A tryptophan flanked by methionines on a helix marks this site on the target, a YCII-related domain-containing protein from Dyadobacter sp. UC 10. The binder is a nanobody, numbered sequentially rather than by an antibody scheme. All structures and effects described here are computed predictions, plausible but untested by experiment.

Target sequence: MSMKKYLVLYKAPVGANKQMEGATAEQQVEGMKAWMDWAQKCGGRLVDMGQPLANGLSLSSTGSSSAHSQIAGFSILQVADMHEAESLMQGHPHLAWNAECRIELHETQPVPGM

Starting nanobody: QVQLQESGGGLVQPGGSLRLSCIASGRTSSIGAMGWFRQVPGKERTFVSGIDTDDGTTYYVNSVKGRFTISRDRAKNTVYLQMNSLKPEDTAVYYCAALDKRTGLLYWGQGTQVTVSS

Initially, the binder's CDR3 lies against target Trp35, Met32 and Trp97, its CDR2 meets target Ala25 to Val29, and its framework covers target Met36. Mutations are made in the binder, and each mutant is compared with the template, the best design up to that point.

## Mutant 1

Thr57Lys is expected to help. The CDR2 threonine rests against target Ala25, whereas the lysine only grazes it, so the contacts do not explain the gain. A positive charge near target Glu26 may be favorable, although no salt bridge appears here. Lys57 enters the template.

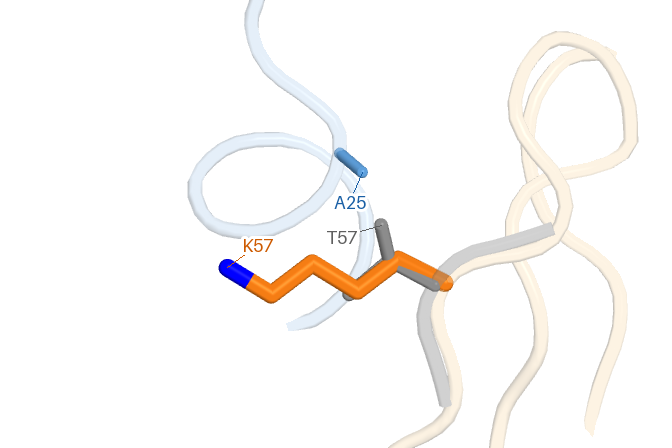
Thr57Lys beside target Ala25, with the old side chain in gray, the new one in orange and target residues in blue. These views use one predicted model apiece and draw its polar contacts as dashes; the text goes by what most predictions agree on, which may be fewer bonds.

## Mutant 2

With Leu99Phe, predicted affinity is lower. Either side chain at this CDR3 position contacts target Gln28, Gly31, Met32 and Trp97, but binder Arg102 now loses target Asn17. The larger ring may shift the loop in this template, and the leucine stays.

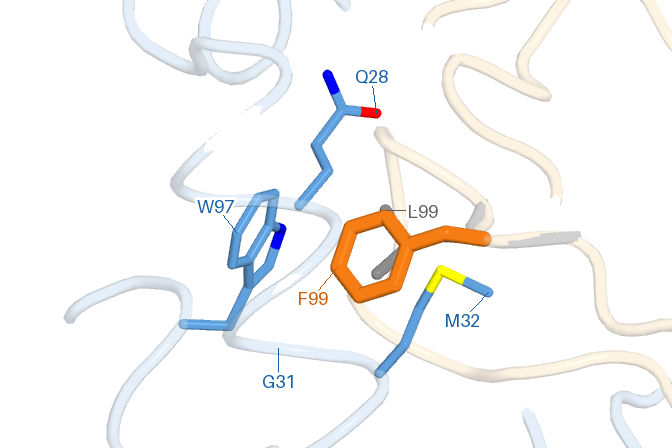
Leu99Phe among target Gln28, Gly31, Met32 and Trp97.

## Mutant 3

Tyr59Leu is predicted to be neutral. The CDR2 tyrosine lies along target Ala25, Glu26 and Val29 and hydrogen bonds to the Glu26 backbone; leucine meets Val29 and Glu30 instead. Gains elsewhere, including binder Ala33 against target Met32, may offset the losses. The template is unchanged.

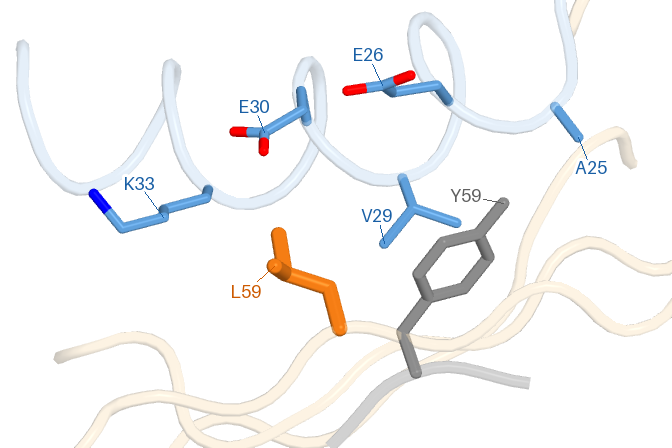
Tyr59Leu near target Ala25, Glu26, Val29 and Glu30.

## Mutant 4

Leu99Tyr makes predicted binding much weaker. The leucine fits between target Gly31, Met32 and Trp97, while the mutant cannot be reliably placed on the target. Since phenylalanine retains those contacts, the added hydroxyl probably lacks room or a polar partner. The mutation is discarded.

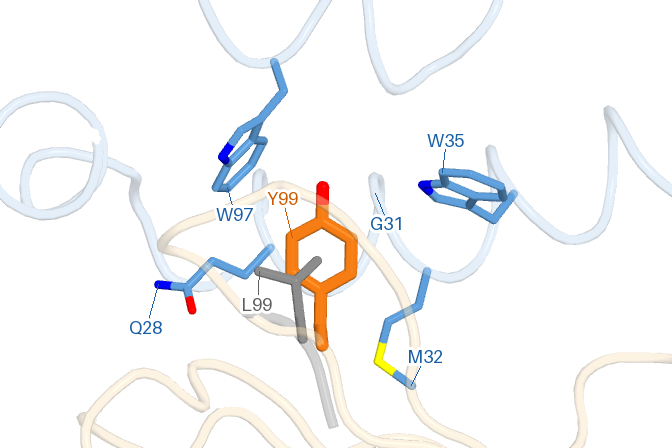
Leu99Tyr with target Gln28, Gly31, Met32, Trp35 and Trp97.

## Mutant 5

Arg27Glu with Tyr107Ile is expected to hurt considerably. In CDR1, a faint contact with target Asn55 disappears. In CDR3, isoleucine still meets target Pro52, though it lacks the flat aromatic face that suits a proline ring. Binder Leu99 also loses target Gly31. Either mutation could be responsible, and neither is kept.

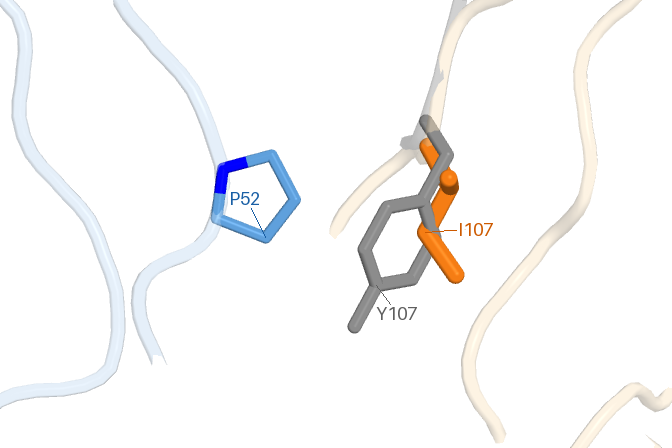
Tyr107Ile against target Pro52.

## Mutant 6

Leu105Gln is predicted to be strongly deleterious. This CDR3 leucine occupies a hydrophobic pocket formed by target Tyr10, Trp35, Pro52 and Ala72, and with glutamine the model finds no dependable binding mode. Burying a polar amide there is probably costly, and Leu105 remains.

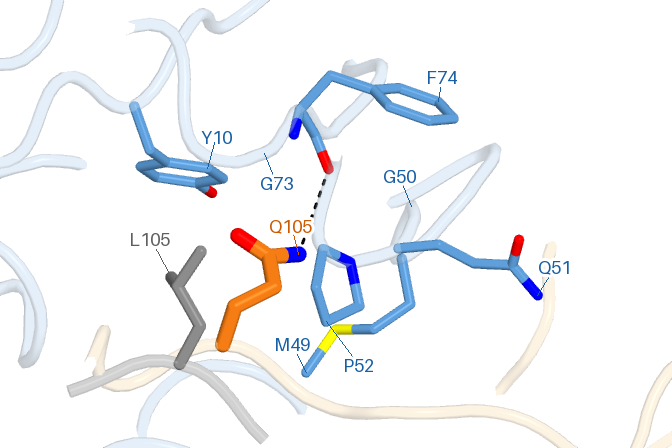
Leu105Gln near target Tyr10, Met49, Pro52 and Phe74.

## Mutant 7

For Gly35Ser with Tyr59Leu, predicted affinity is higher. The CDR1 serine reaches target Met32, which glycine only brushes. Leu59 covers target Ala25, Glu26 and Val29 without the tyrosine's hydrogen bond. Binder Lys57 now forms a salt bridge with target Glu26, and binder Arg102 bonds to the target Ala12 backbone. Because Tyr59Leu alone has little predicted effect, the gain likely comes from the serine, alone or in combination. Both are carried forward.

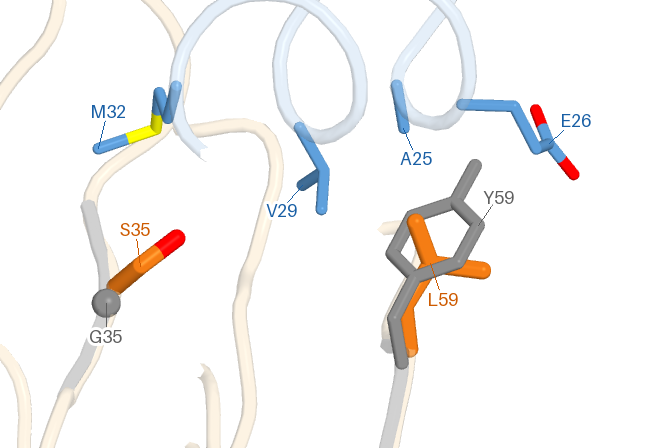
Gly35Ser and Tyr59Leu with target Ala25, Glu26, Val29 and Met32.

## Mutant 8

Lys101Tyr with Arg102Ile gives far weaker predicted binding. In the template's CDR3, the Lys101 backbone bonds to target Trp97, while Arg102 reaches target Ala12 and Asn17. The mutant's placement is uncertain. Bulky, uncharged replacements may suit this loop poorly, but their effects cannot be separated, and both are dropped.

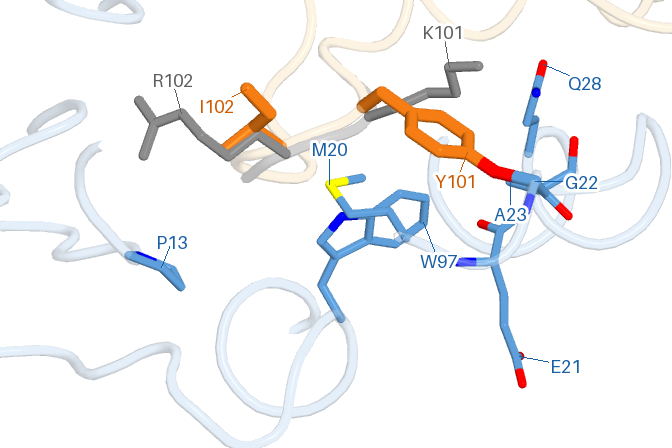
Lys101Tyr and Arg102Ile near target Pro13, Met20, Gln28 and Trp97.

## Mutant 9

Leu106Asp is expected to hurt severely. The CDR3 leucine sits against target Met32 and Trp35, and no convincing complex emerges with aspartate. A carboxylate would probably shed water here without finding a compensating charge. The template keeps its leucine.

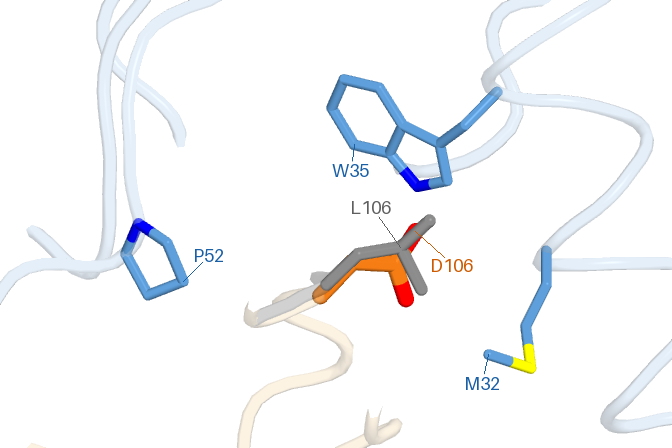
Leu106Asp, laid onto the template's pose, beside target Met32, Trp35 and Pro52.

## Mutant 10

Predicted affinity is far lower for Asp52Asn with Leu106Arg. In CDR2, Asp52 contacts target Ala25 and hydrogen bonds to Gln28, while Leu106 covers target Met32 and Trp35. The model cannot settle on an arrangement for the mutant. Another charge on that nonpolar patch is a plausible cause, though the asparagine may contribute. Neither is retained.

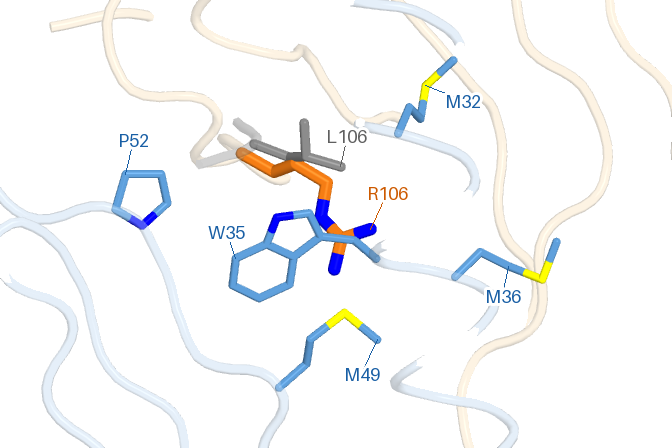
Leu106Arg near target Met32, Trp35, Met36 and Met49.

## Mutant 11

Arg102Gly leaves predicted binding essentially unchanged. The arginine's bond to the target Ala12 backbone and its packing against Asn17 give way to a hydrogen bond from the glycine backbone to Asn17. The long side chain thus seems dispensable, although the template keeps it.

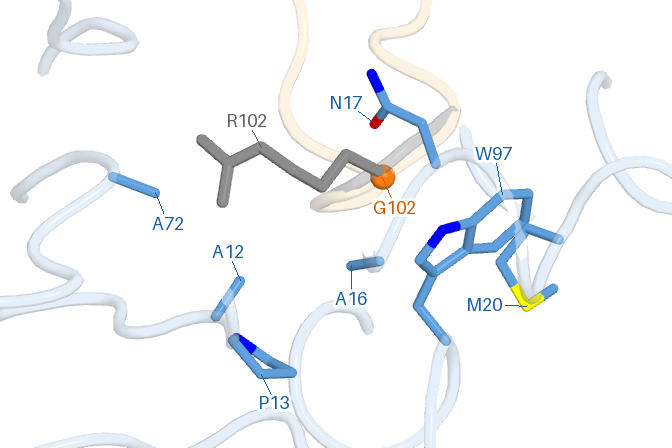
Arg102Gly near target Ala12, Pro13, Asn17 and Met20.

## Mutant 12

Arg102Met with Tyr107Ile is predicted to be highly deleterious. Methionine retains target Asn17 but loses the bond to Ala12, and isoleucine stays against target Pro52. Given that glycine is tolerated at binder position 102, suspicion falls on Tyr107Ile, shared with mutant 5 but never tested alone. The pair is set aside.

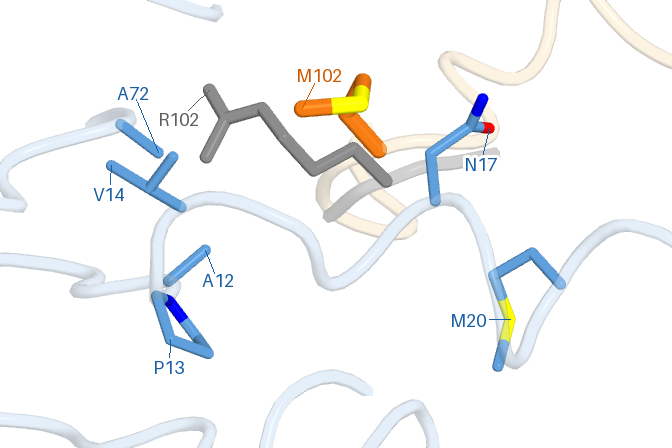
Arg102Met near target Ala12, Pro13, Val14 and Asn17.

## Mutant 13

Lys101Ile with Arg102His is expected to hurt. Isoleucine preserves the backbone bond to target Trp97, but histidine loses the Ala12 bond and only skims target Ala16, Asn17 and Trp97. Binder Asp52 also loses its bond to target Gln28, suggesting a disturbance beyond CDR3 that cannot be assigned to either mutation. The template stands.

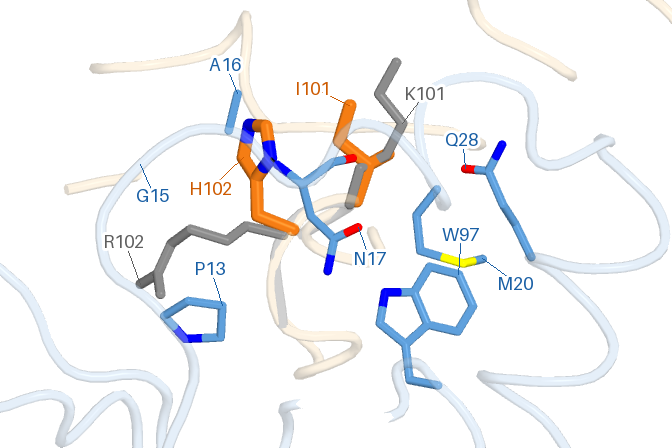
Lys101Ile and Arg102His with target Ala16, Asn17, Gln28 and Trp97.

## Mutant 14

With Ser35Tyr, predicted binding is much weaker. The serine fits against target Met32, whereas the tyrosine mutant has no well-defined position on the target. The gap apparently admits a small side chain but not an aromatic ring, and Ser35 stays.

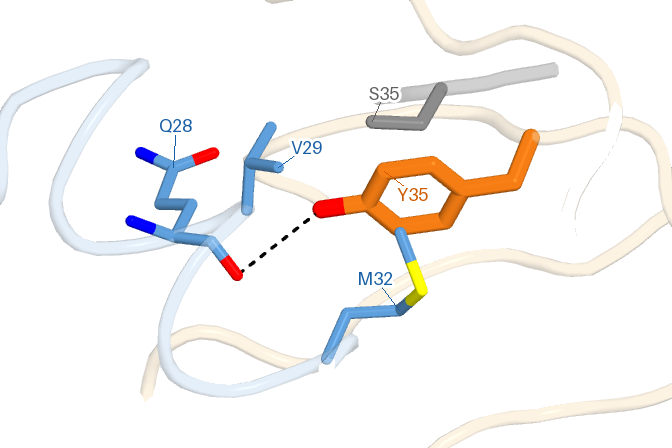
Ser35Tyr facing target Gln28, Val29 and Met32.

## Mutant 15

Leu106Gly lowers predicted affinity sharply. Close packing against target Met32 and Trp35 dwindles to marginal contact. Binder Ala97 and Trp108 now touch target Met32, but binder Ser35 loses it. Together with the charged replacements, this suggests that the position needs nonpolar bulk. The mutation is rejected.

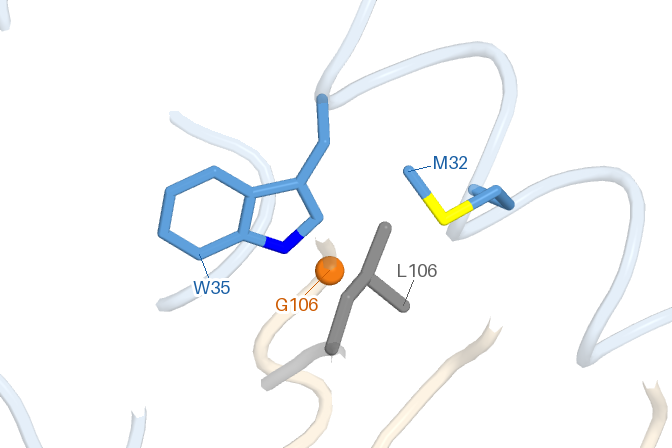
Leu106Gly beside target Met32 and Trp35.

## Mutant 16

Met34Thr with Leu99Phe is predicted to be beneficial. Neither residue at CDR1 position 34 makes a lasting target contact. Phe99 keeps the leucine's contacts with target Gln28, Met32 and Trp97 and adds Gly31. Binder Lys101 gains target Gln28, while binder Arg102 trades target Ala12 and Asn17 for Gly15. Since Leu99Phe alone is predicted to hurt in an earlier template, Thr34 or the intervening Ser35 and Leu59 may help accommodate the ring. Both mutations join the template.

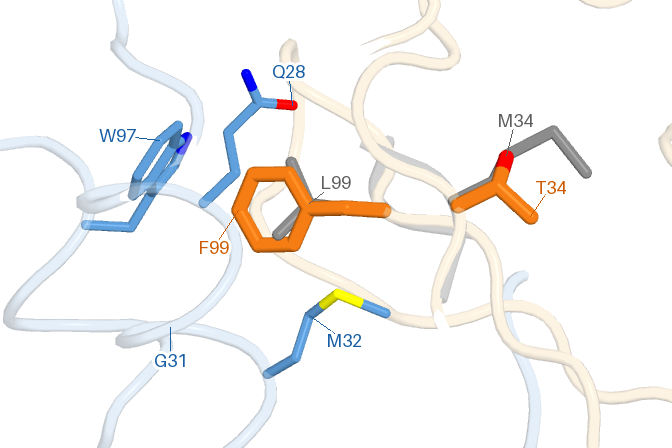
Met34Thr and Leu99Phe with target Gln28, Gly31, Met32 and Trp97.

## Mutant 17

Asp52Lys is expected to hurt greatly. The aspartate lies against target Ala25 and bonds to Gln28, but lysine leaves the modelled complex unresolved. A longer, positive side chain probably neither fits nor replaces that hydrogen bond. Asp52 is retained.

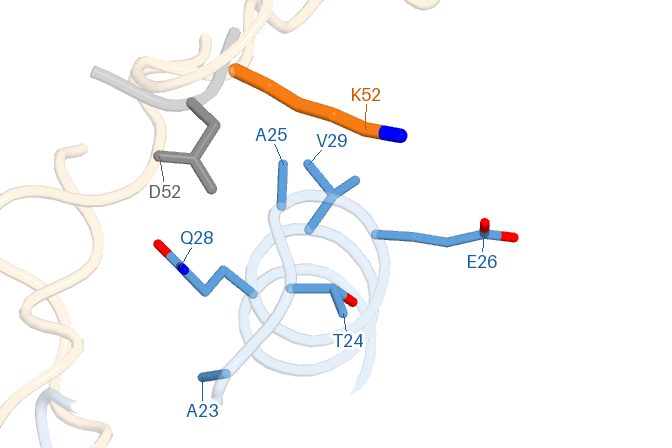
Asp52Lys near target Thr24, Ala25, Glu26 and Gln28.

## Mutant 18

Gly104Ser gives stronger predicted binding. This CDR3 residue keeps its backbone bond to target Trp35, and the serine adds a hydrogen bond to His94 and packing against Trp97. A small hydroxyl side chain appears to fill the space without disrupting the loop's backbone bond. The mutation is kept.

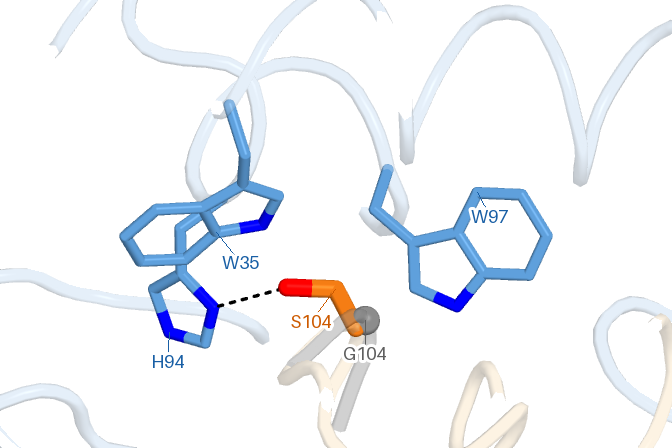
Gly104Ser among target Trp35, His94 and Trp97.

## The final design

Mutant 18 is the best design overall, combining Met34Thr, Gly35Ser, Thr57Lys, Tyr59Leu, Leu99Phe and Gly104Ser. Its interface is confidently modelled, and its predicted affinity is far higher than that of the starting nanobody.

Final sequence: QVQLQESGGGLVQPGGSLRLSCIASGRTSSIGATSWFRQVPGKERTFVSGIDTDDGKTLYVNSVKGRFTISRDRAKNTVYLQMNSLKPEDTAVYYCAAFDKRTSLLYWGQGTQVTVSS

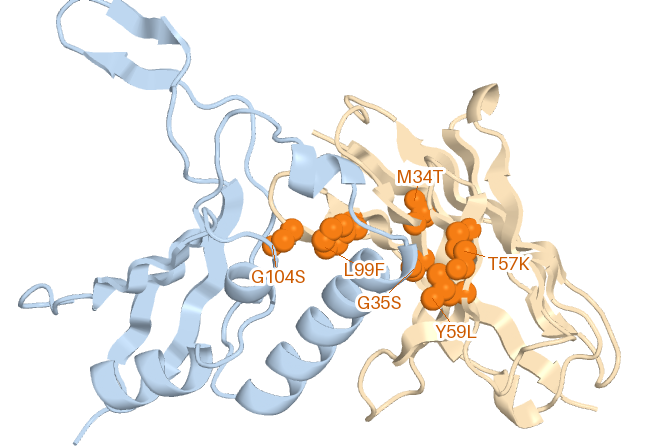
The final complex, with the target in pale blue, the binder in pale orange and side chains that differ from the start as orange spheres.

The predictions favor a hydrophobic CDR3 core, with binder Leu105 in the pocket beside target Tyr10 and Trp35, and binder Leu106 against target Met32 and Trp35. Binder position 99 takes leucine or, in a suitable background, phenylalanine, and Tyr107 is probably best left against target Pro52. Small serines suit binder position 35, facing target Met32, and position 104, facing target His94. In CDR2, the favored residues are Asp52 for target Gln28 and Lys57 for target Glu26. Binder position 59 accepts tyrosine or leucine, and position 102 tolerates glycine.

The predictions disfavor a polar amide at binder position 105, charge or loss of bulk at 106, tyrosine at 35 or 99, and lysine at 52.